# Redesigning a nanobody surface for a *Streptomyces* sigma-70 subunit

The target is the RNA polymerase subunit sigma-70 from an unclassified *Streptomyces*.

Target sequence: MATGDDDGLLAVLDPDVMARSGAAVTTGAAAVARGASSYAHLAAAARPALVDGATGLVVLVDGRVERALAFTFVGGGRIALIDVTSDPGRLSQLNVTLPWFRN

Starting nanobody: QVQLQESGGGLVQAGSSLRLACAATGSIKNIIQMGWYRQAPGKQRGMVAIINSVGDTKYADSVKGRFTISRDNAKNTVYLQMNSLKPEDTATYYCHAEKLGFGRGSSGDQDYWGQGTQVTVSS

A model of the two together, with the target as the first chain:
Amino acid sequence: MATGDDDGLLAVLDPDVMARSGAAVTTGAAAVARGASSYAHLAAAARPALVDGATGLVVLVDGRVERALAFTFVGGGRIALIDVTSDPGRLSQLNVTLPWFRN
Amino acid sequence: QVQLQESGGGLVQAGSSLRLACAATGSIKNIIQMGWYRQAPGKQRGMVAIINSVGDTKYADSVKGRFTISRDNAKNTVYLQMNSLKPEDTATYYCHAEKLGFGRGSSGDQDYWGQGTQVTVSS
């Protein structure tokens, strides 16, 4: 098994995956994986969540949700759509469930 | 914002049971954790039982096996079933809710407390 490469992320993304953040759209698994690498510094702040019932992640800063990701899957269990919410007005409208205990 | 109303406290003899209820009203969206804390005179307020939004629970060691927390999501109400009560369970019991904060300019964790309900267990 190859170690230390990005093949794992590419394996879970649909080849035609779309990531949406406001008006910005990124299409394609390689492009999405490169975009995710630029946010690697936020990985320690990311936590599993349900976002409006969808599997996703929230990024917590000082205990506040500052970013939410909701995943849409296609056949075979691959991610086809990543909806990124970072606008505070829209964030506050989300229903977020945390499957873990806070502090 | 969030109002928590406790009920079900009282004076009972050791070995008895009580069931506490806490109803959450107001801006209850994104309450991610609720629970019960207690404070006896001269002691710090301490966790008794907590439940998160997926139904996972935690208990203080002193109540494990005797107390059960549960949640009715349709009523936004948590319950504490207290069995085999002991004099050392005597305290004011407070409902607590933690609400998730969003975005810059809001508070982080938002903690809400009820006014408390007295549980007194006599020998």

All structures here are modelled, and every effect on binding is a computed estimate rather than a laboratory measurement.

1. The first mutant carries two edits in CDR3, the nanobody's third binding loop: E98F and F102Y (residues are counted sequentially along each chain). In the starting design, Glu98 forms a salt bridge with the target's Arg102, while Phe102 lies against the target's Val65, Leu91, Ser92 and Val96. The double mutant ranks better than the start and becomes the parent sequence. Phe98 gives up the salt bridge but now covers the target's Gly63, Trp100 and Arg102, and Tyr102 keeps most of the old contacts, losing only Val96. A likely reason is that an aromatic ring at 98 offers more nonpolar surface than a carboxylate, though the pair doesn't show which edit matters more.

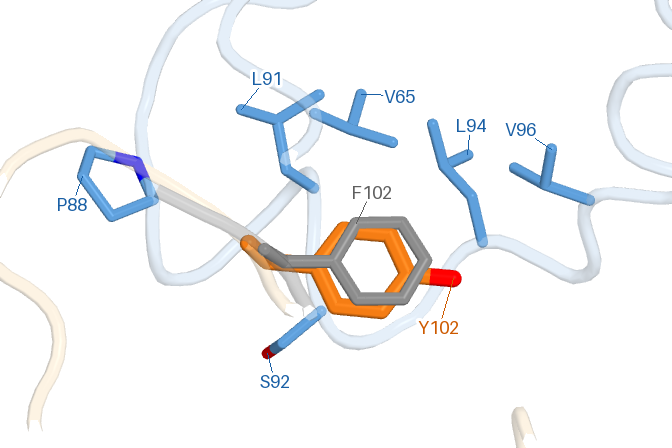
Close-up of F102Y, with the old side chain in gray, the new one in orange and target residues Val65, Pro88, Leu91, Ser92, Leu94 and Val96 in blue. The close-ups each come from a single predicted structure, whose polar contacts are dashed; some don't hold up in repeat predictions, and the text doesn't count them.

2. Next comes Q110S, near the end of CDR3. In the parent sequence, the side chain of Gln110 hydrogen-bonds to the backbone of the target's Gly63 and to Arg64, and it also rests against Arg64. The mutant ranks far worse, so Gln110 stays. Ser110 keeps no steady contact with the target. Serine is polar too, but it is much shorter than glutamine, and that lost reach probably explains the drop.

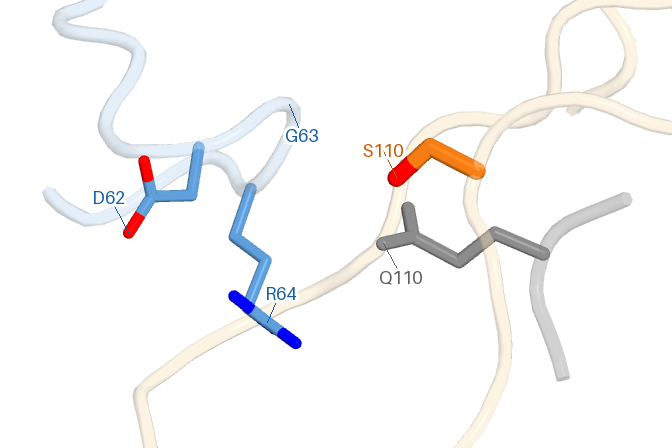
Close-up of Q110S beside target residues Asp62, Gly63 and Arg64.

3. F98E and S106R are tried together, both in CDR3. Phe98 covers the target's Gly63, Trp100 and Arg102. Ser106 hydrogen-bonds to Arg64 through both its backbone and its side chain. This mutant underperforms the parent sequence in silico by a large margin and is dropped. Glu98 recovers the salt bridge with Arg102, yet that doesn't rescue the design. Arg106 makes only slight contact with Arg64, and two positive charges brought near each other are likely to be unfavorable. The loss of the ring at 98 may contribute as well, and this mutant cannot separate the two.

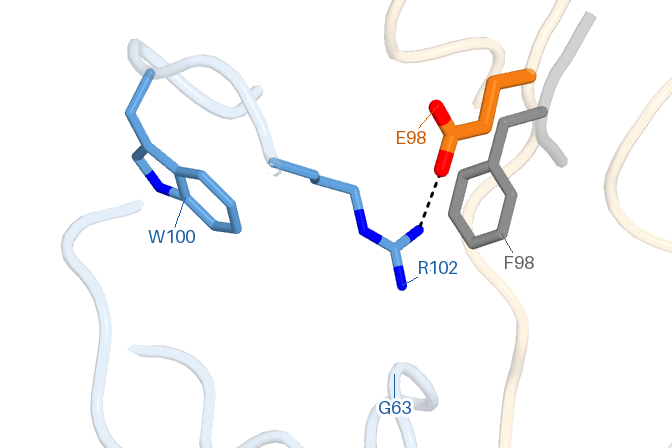
Close-up of F98E beside target residues Gly63, Trp100 and Arg102.

4. The next pair is I32Q in CDR1 and S107Q in CDR3. In the parent sequence, Ile32 sits against the target's Trp100, and Ser107 has no lasting contact with the target. The mutant outperforms the parent sequence in silico and replaces it, so both glutamines are carried forward. The side chain of Gln32 hydrogen-bonds to the backbone of the target's Val96 and Leu98 and also lies against Leu98, whereas Gln107 only grazes Arg64. Glutamine can form hydrogen bonds that isoleucine cannot, so I32Q is the likelier source of the gain, but it is not tested alone.

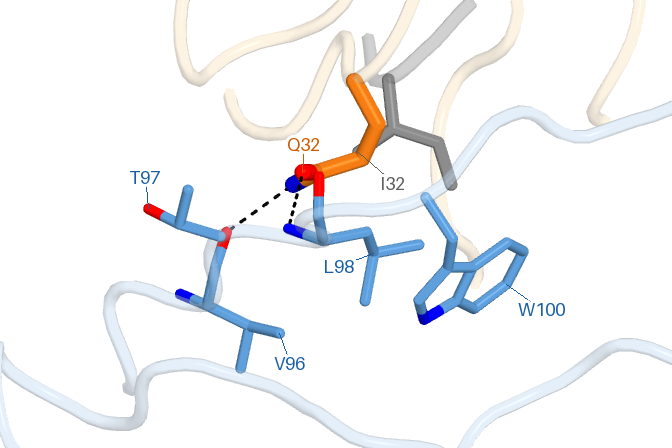
Close-up of I32Q beside target residues Val96, Thr97, Leu98 and Trp100.

5. K58P changes a CDR2 residue. Lys58 rests against the target's Phe101 in the parent sequence. With proline there, the mutant ranks far worse and is set aside. Pro58 still touches Phe101, so its own contact doesn't account for the result. The losses are at its neighbors: Asn52 no longer hydrogen-bonds to the backbone of Trp100, and Gln33 moves off Phe101. Proline restricts the backbone, which may disturb the way this part of the nanobody sits on the target.

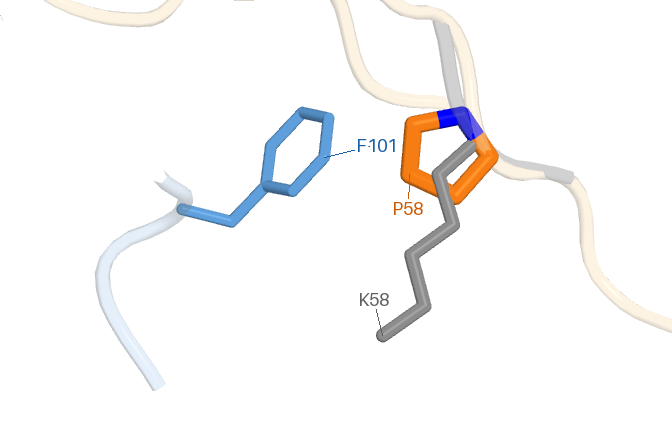
Close-up of K58P beside target residue Phe101.

6. F98Y is a small edit, adding one hydroxyl group to the ring at position 98. In the current parent sequence, Phe98 lies against the target's Leu98 and Arg102. The mutant ranks about level with the parent sequence, which is kept unchanged. Tyr98 touches the same two residues. The shared aromatic ring probably does most of the work here, with the extra hydroxyl neither helping nor hurting noticeably.

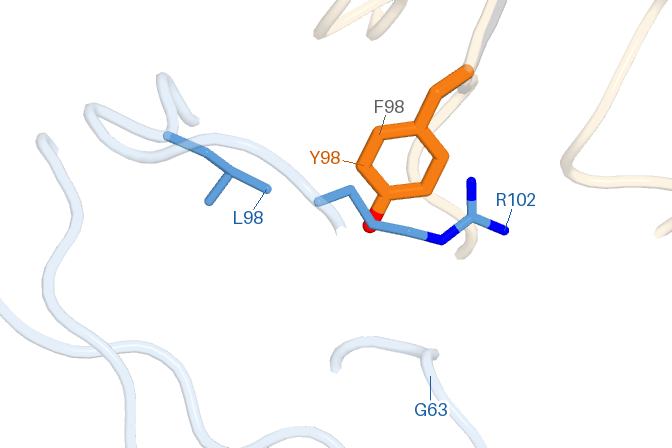
Close-up of F98Y beside target residues Gly63, Leu98 and Arg102.

7. Q33V is a CDR1 edit. The side chain of Gln33 hydrogen-bonds to the backbone of the target's Arg102 and rests against Phe101. The mutant ranks far worse, and Gln33 is retained. The model no longer settles on a reliable placement of the nanobody, so there are no new contacts worth interpreting. Valine's side chain cannot form hydrogen bonds, which is a plausible reason for the loss.

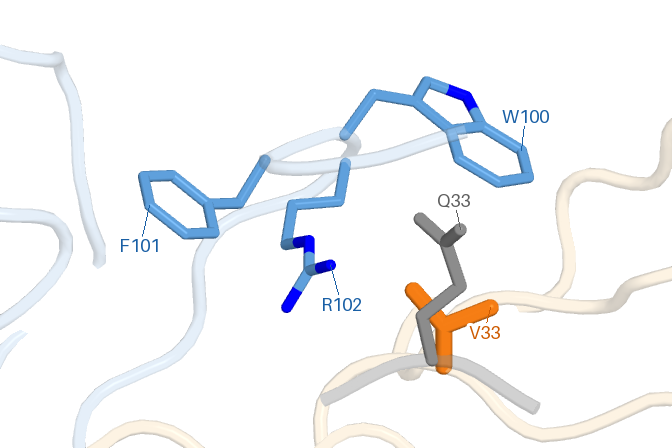
Close-up of Q33V beside target residues Trp100, Phe101 and Arg102.

8. K29Y in CDR1 is paired with D111I in CDR3. Lys29 hydrogen-bonds through its side chain to the backbone of the target's Ser92 and Leu94, and Asp111 forms a salt bridge with Arg102. Together the edits make the design rank far worse, and the parent sequence stands. Again the prediction gives no trustworthy arrangement of the two proteins. Isoleucine has no charge with which to replace the salt bridge, a likely part of the problem, but how much each edit contributes is unknown.

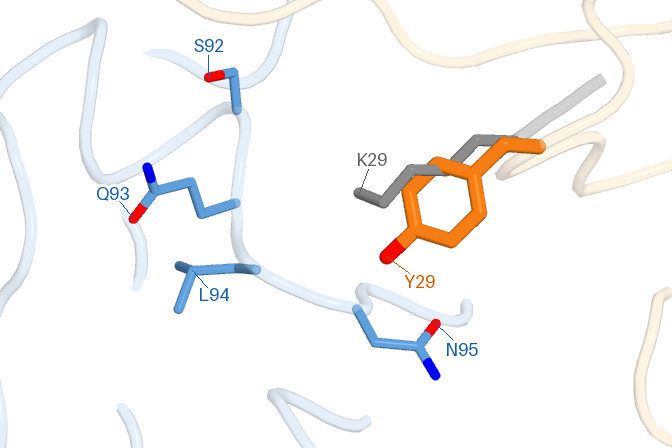
Close-up of K29Y beside target residues Ser92, Gln93, Leu94 and Asn95.

9. F98S returns to position 98, this time as a single edit. Phe98 lies against the target's Leu98 and Arg102 in the parent sequence. The serine mutant ranks far worse and goes no further. Ser98 has only a faint contact with Arg102, and the damage spreads: Asp111 loses its salt bridge with Arg102, and Gln110 no longer rests against Arg64. Serine is small and has no ring, so it probably leaves this part of the target poorly covered.

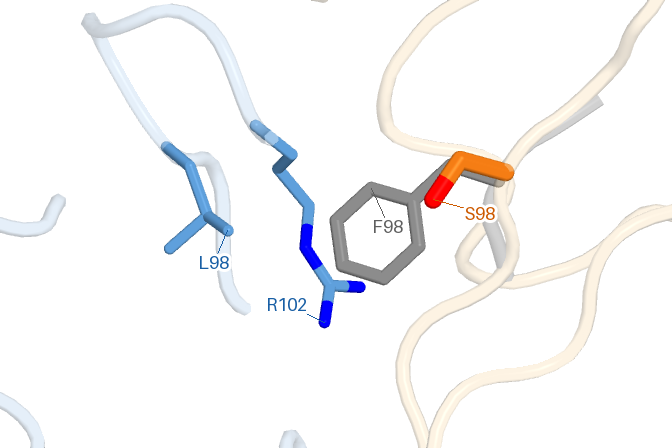
Close-up of F98S beside target residues Leu98 and Arg102.

10. Two CDR2 edits, S53V and D56M, are made together. The side chain of Ser53 hydrogen-bonds to the backbone of the target's Leu98, and Asp56 lies against Phe101. The mutant ranks about the same as the parent sequence, which stays in place. Val53 loses the hydrogen bond and only brushes Thr97 and Leu98, while Met56 still covers Phe101. Either the Ser53 hydrogen bond adds little to predicted binding, or the methionine makes up for its loss; this pair cannot say which.

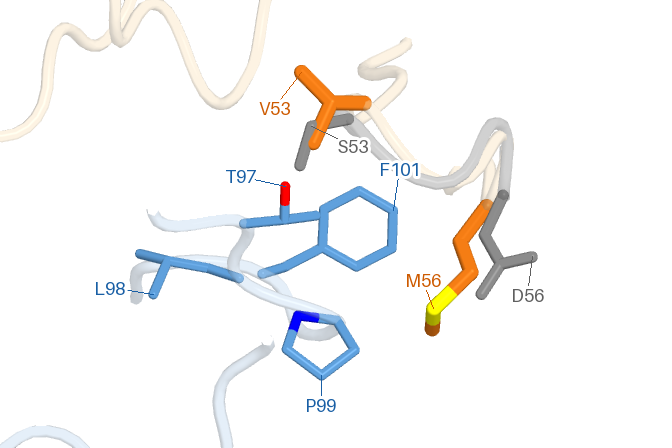
Close-up of S53V and D56M beside target residues Thr97, Leu98, Pro99 and Phe101.

11. G103F puts a large side chain in the middle of CDR3. Gly103 has no side chain to offer, but its backbone pairs with the backbone of the target's Val65. The mutant ranks better than the parent sequence and takes its place. Phe103 keeps the backbone pairing and adds contacts with Val61, Arg64 and Glu66, while neighboring Arg104 now reaches Pro88. Because this is a single edit, the gain belongs to it, and the added nonpolar surface is the likely reason.

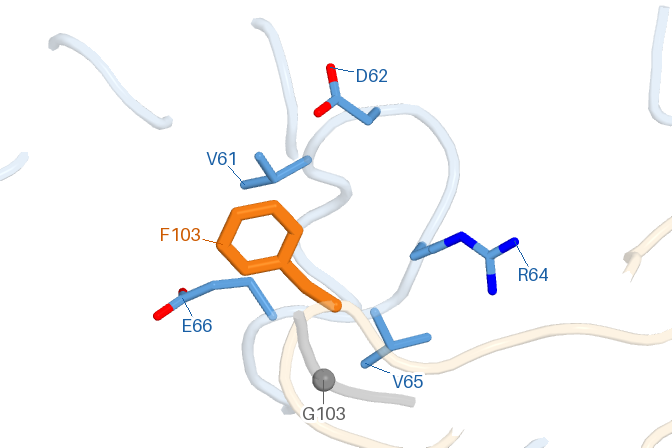
Close-up of G103F beside target residues Val61, Asp62, Arg64, Val65 and Glu66.

12. S53A in CDR2 is combined with D109S in CDR3. Ser53 makes the same side-chain hydrogen bond to the backbone of Leu98 as before, and Asp109 has no steady contact with the target. The mutant and the parent sequence rank about equally, so nothing is carried forward. Ala53 barely reaches Thr97 and Leu98, and Ser109 is as detached as the aspartate was. This is the second pair to lose the Ser53 hydrogen bond without a clear penalty, which suggests that the bond matters little.

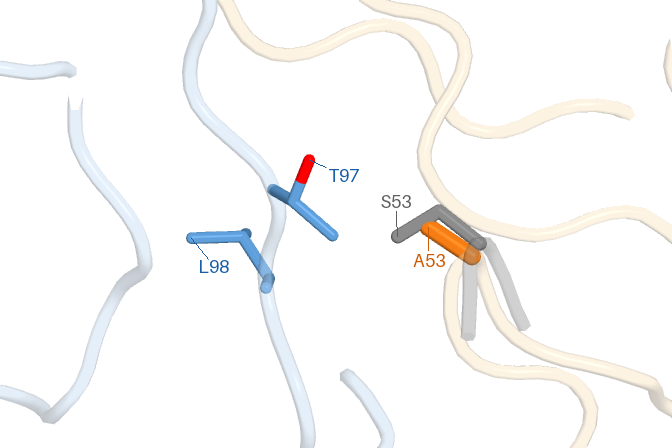
Close-up of S53A beside target residues Thr97 and Leu98.

13. L100F and G101E change adjacent CDR3 residues. Leu100 nestles against the target's Val65, Val96 and Leu98, and the backbone of Gly101 pairs with that of Val65. The double mutant ranks far worse and is discarded. No dependable placement emerges from the model. Both new side chains are larger than the ones they replace, and glutamate also brings a charge close to nonpolar residues, so poor fit is a reasonable guess. Which edit does more harm remains open.

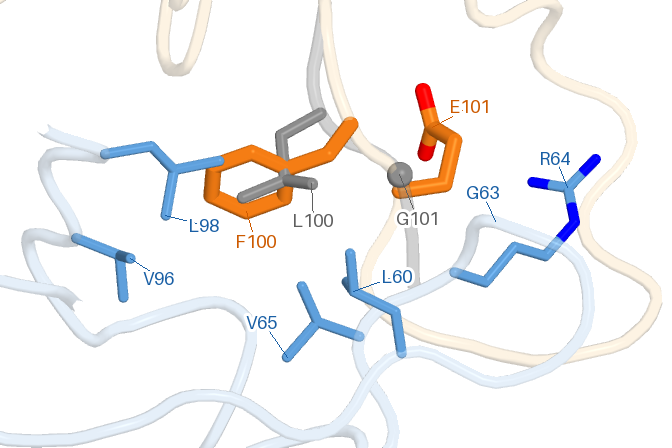
Close-up of L100F and G101E beside target residues Leu60, Gly63, Arg64, Val65, Val96 and Leu98.

14. S106W and Q110A, both in CDR3, are tested next. Ser106 now has only marginal contact with the target's Arg64, whereas Gln110 hydrogen-bonds to the backbone of Gly63 and rests against Arg64. The mutant underperforms the parent sequence in silico by a wide margin, and both original residues remain. Trp106 finds no steady partner, Ala110 has only weak contacts, and Phe103 moves away from Val61 and Arg64. Alanine's small, nonpolar side chain cannot replace glutamine's hydrogen bond, a likely factor, though the tryptophan may also do harm.

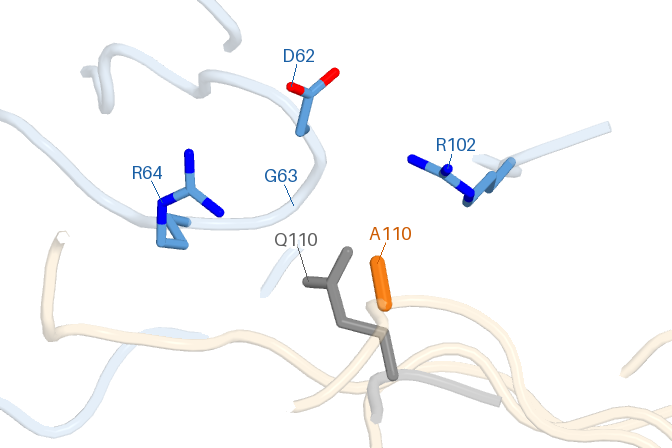
Close-up of Q110A beside target residues Asp62, Gly63, Arg64 and Arg102.

15. Y102L and F103T replace two neighboring aromatic residues in CDR3. Tyr102 lies against the target's Val65, Leu91 and Ser92. Phe103 covers Val61, Arg64 and Glu66, and its backbone pairs with Val65. The mutant ranks worse, so both rings stay. Leu102 keeps its predecessor's contacts and adds Val96, but Thr103 shifts to Pro88 and Ser92 and loses the backbone pairing. Threonine's smaller side chain is the likelier weak point, although the two edits are not separated.

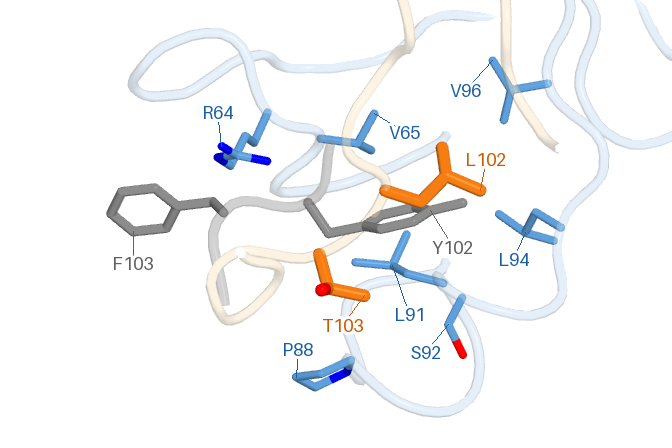
Close-up of Y102L and F103T beside target residues Arg64, Val65, Pro88, Leu91, Ser92, Leu94 and Val96.

16. F103G restores the original glycine and is joined by Q110I. Phe103 makes the contacts just described, and Gln110 hydrogen-bonds to the backbone of Gly63 while resting against Arg64. This mutant ranks worse than the parent sequence, which is left as it is. Gly103 keeps the backbone pairing with Val65 but loses the ring's contacts. Ile110 still lies against Gly63 and Arg64, but its nonpolar side chain cannot form the hydrogen bond. Both losses probably count, in unknown proportion.

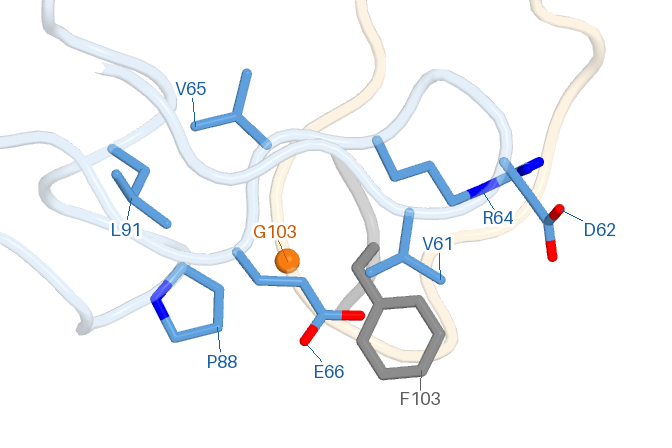
Close-up of F103G beside target residues Val61, Asp62, Arg64, Val65, Glu66, Pro88 and Leu91.

The best design overall is the G103F mutant, which also carries E98F, F102Y, I32Q and S107Q. It ranks far better than the starting nanobody, and its modelled interface is a confident one.

Final nanobody: QVQLQESGGGLVQAGSSLRLACAATGSIKNIQQMGWYRQAPGKQRGMVAIINSVGDTKYADSVKGRFTISRDNAKNTVYLQMNSLKPEDTATYYCHAFKLGYFRGSQGDQDYWGQGTQVTVSS

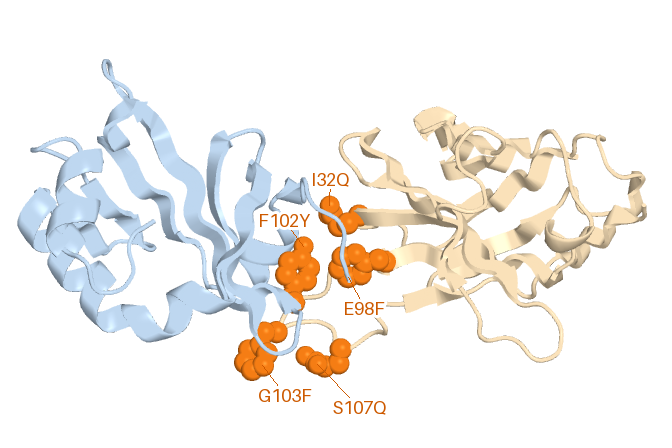
The whole final complex, with the target in pale blue, the binder in pale orange and the side chains that differ from the start as orange spheres.

**What this target wants from a binder**

The predictions favor a CDR3 that combines nonpolar cover with a few well-placed polar groups. Position 98 wants an aromatic ring over the target's Leu98 and Arg102: phenylalanine and tyrosine rank alike, while serine is far worse. Position 103 favors phenylalanine over glycine. Leu100, Gly101 and Tyr102 are best kept, though their replacements are tested only in pairs. Gln110 needs both length and hydrogen-bonding ability; serine alone is far worse, and the pairs containing alanine or isoleucine also lose ground.

In CDR1, the predictions favor side chains that hydrogen-bond to the target's exposed backbone. Gln33 is the clearest case, Gln32 is probably another, and Lys29 may be a third. In CDR2, Lys58 should not become proline, while position 53 tolerates the loss of its hydrogen bond. Asp111, which pairs with the target's Arg102, also looks worth keeping, on less certain evidence.

The things to avoid are short side chains where reach or cover is needed, proline at 58, and, more tentatively, arginine or tryptophan at 106, near the target's Arg64. A salt bridge to Arg102 from position 98 is no substitute for the aromatic ring in these predictions.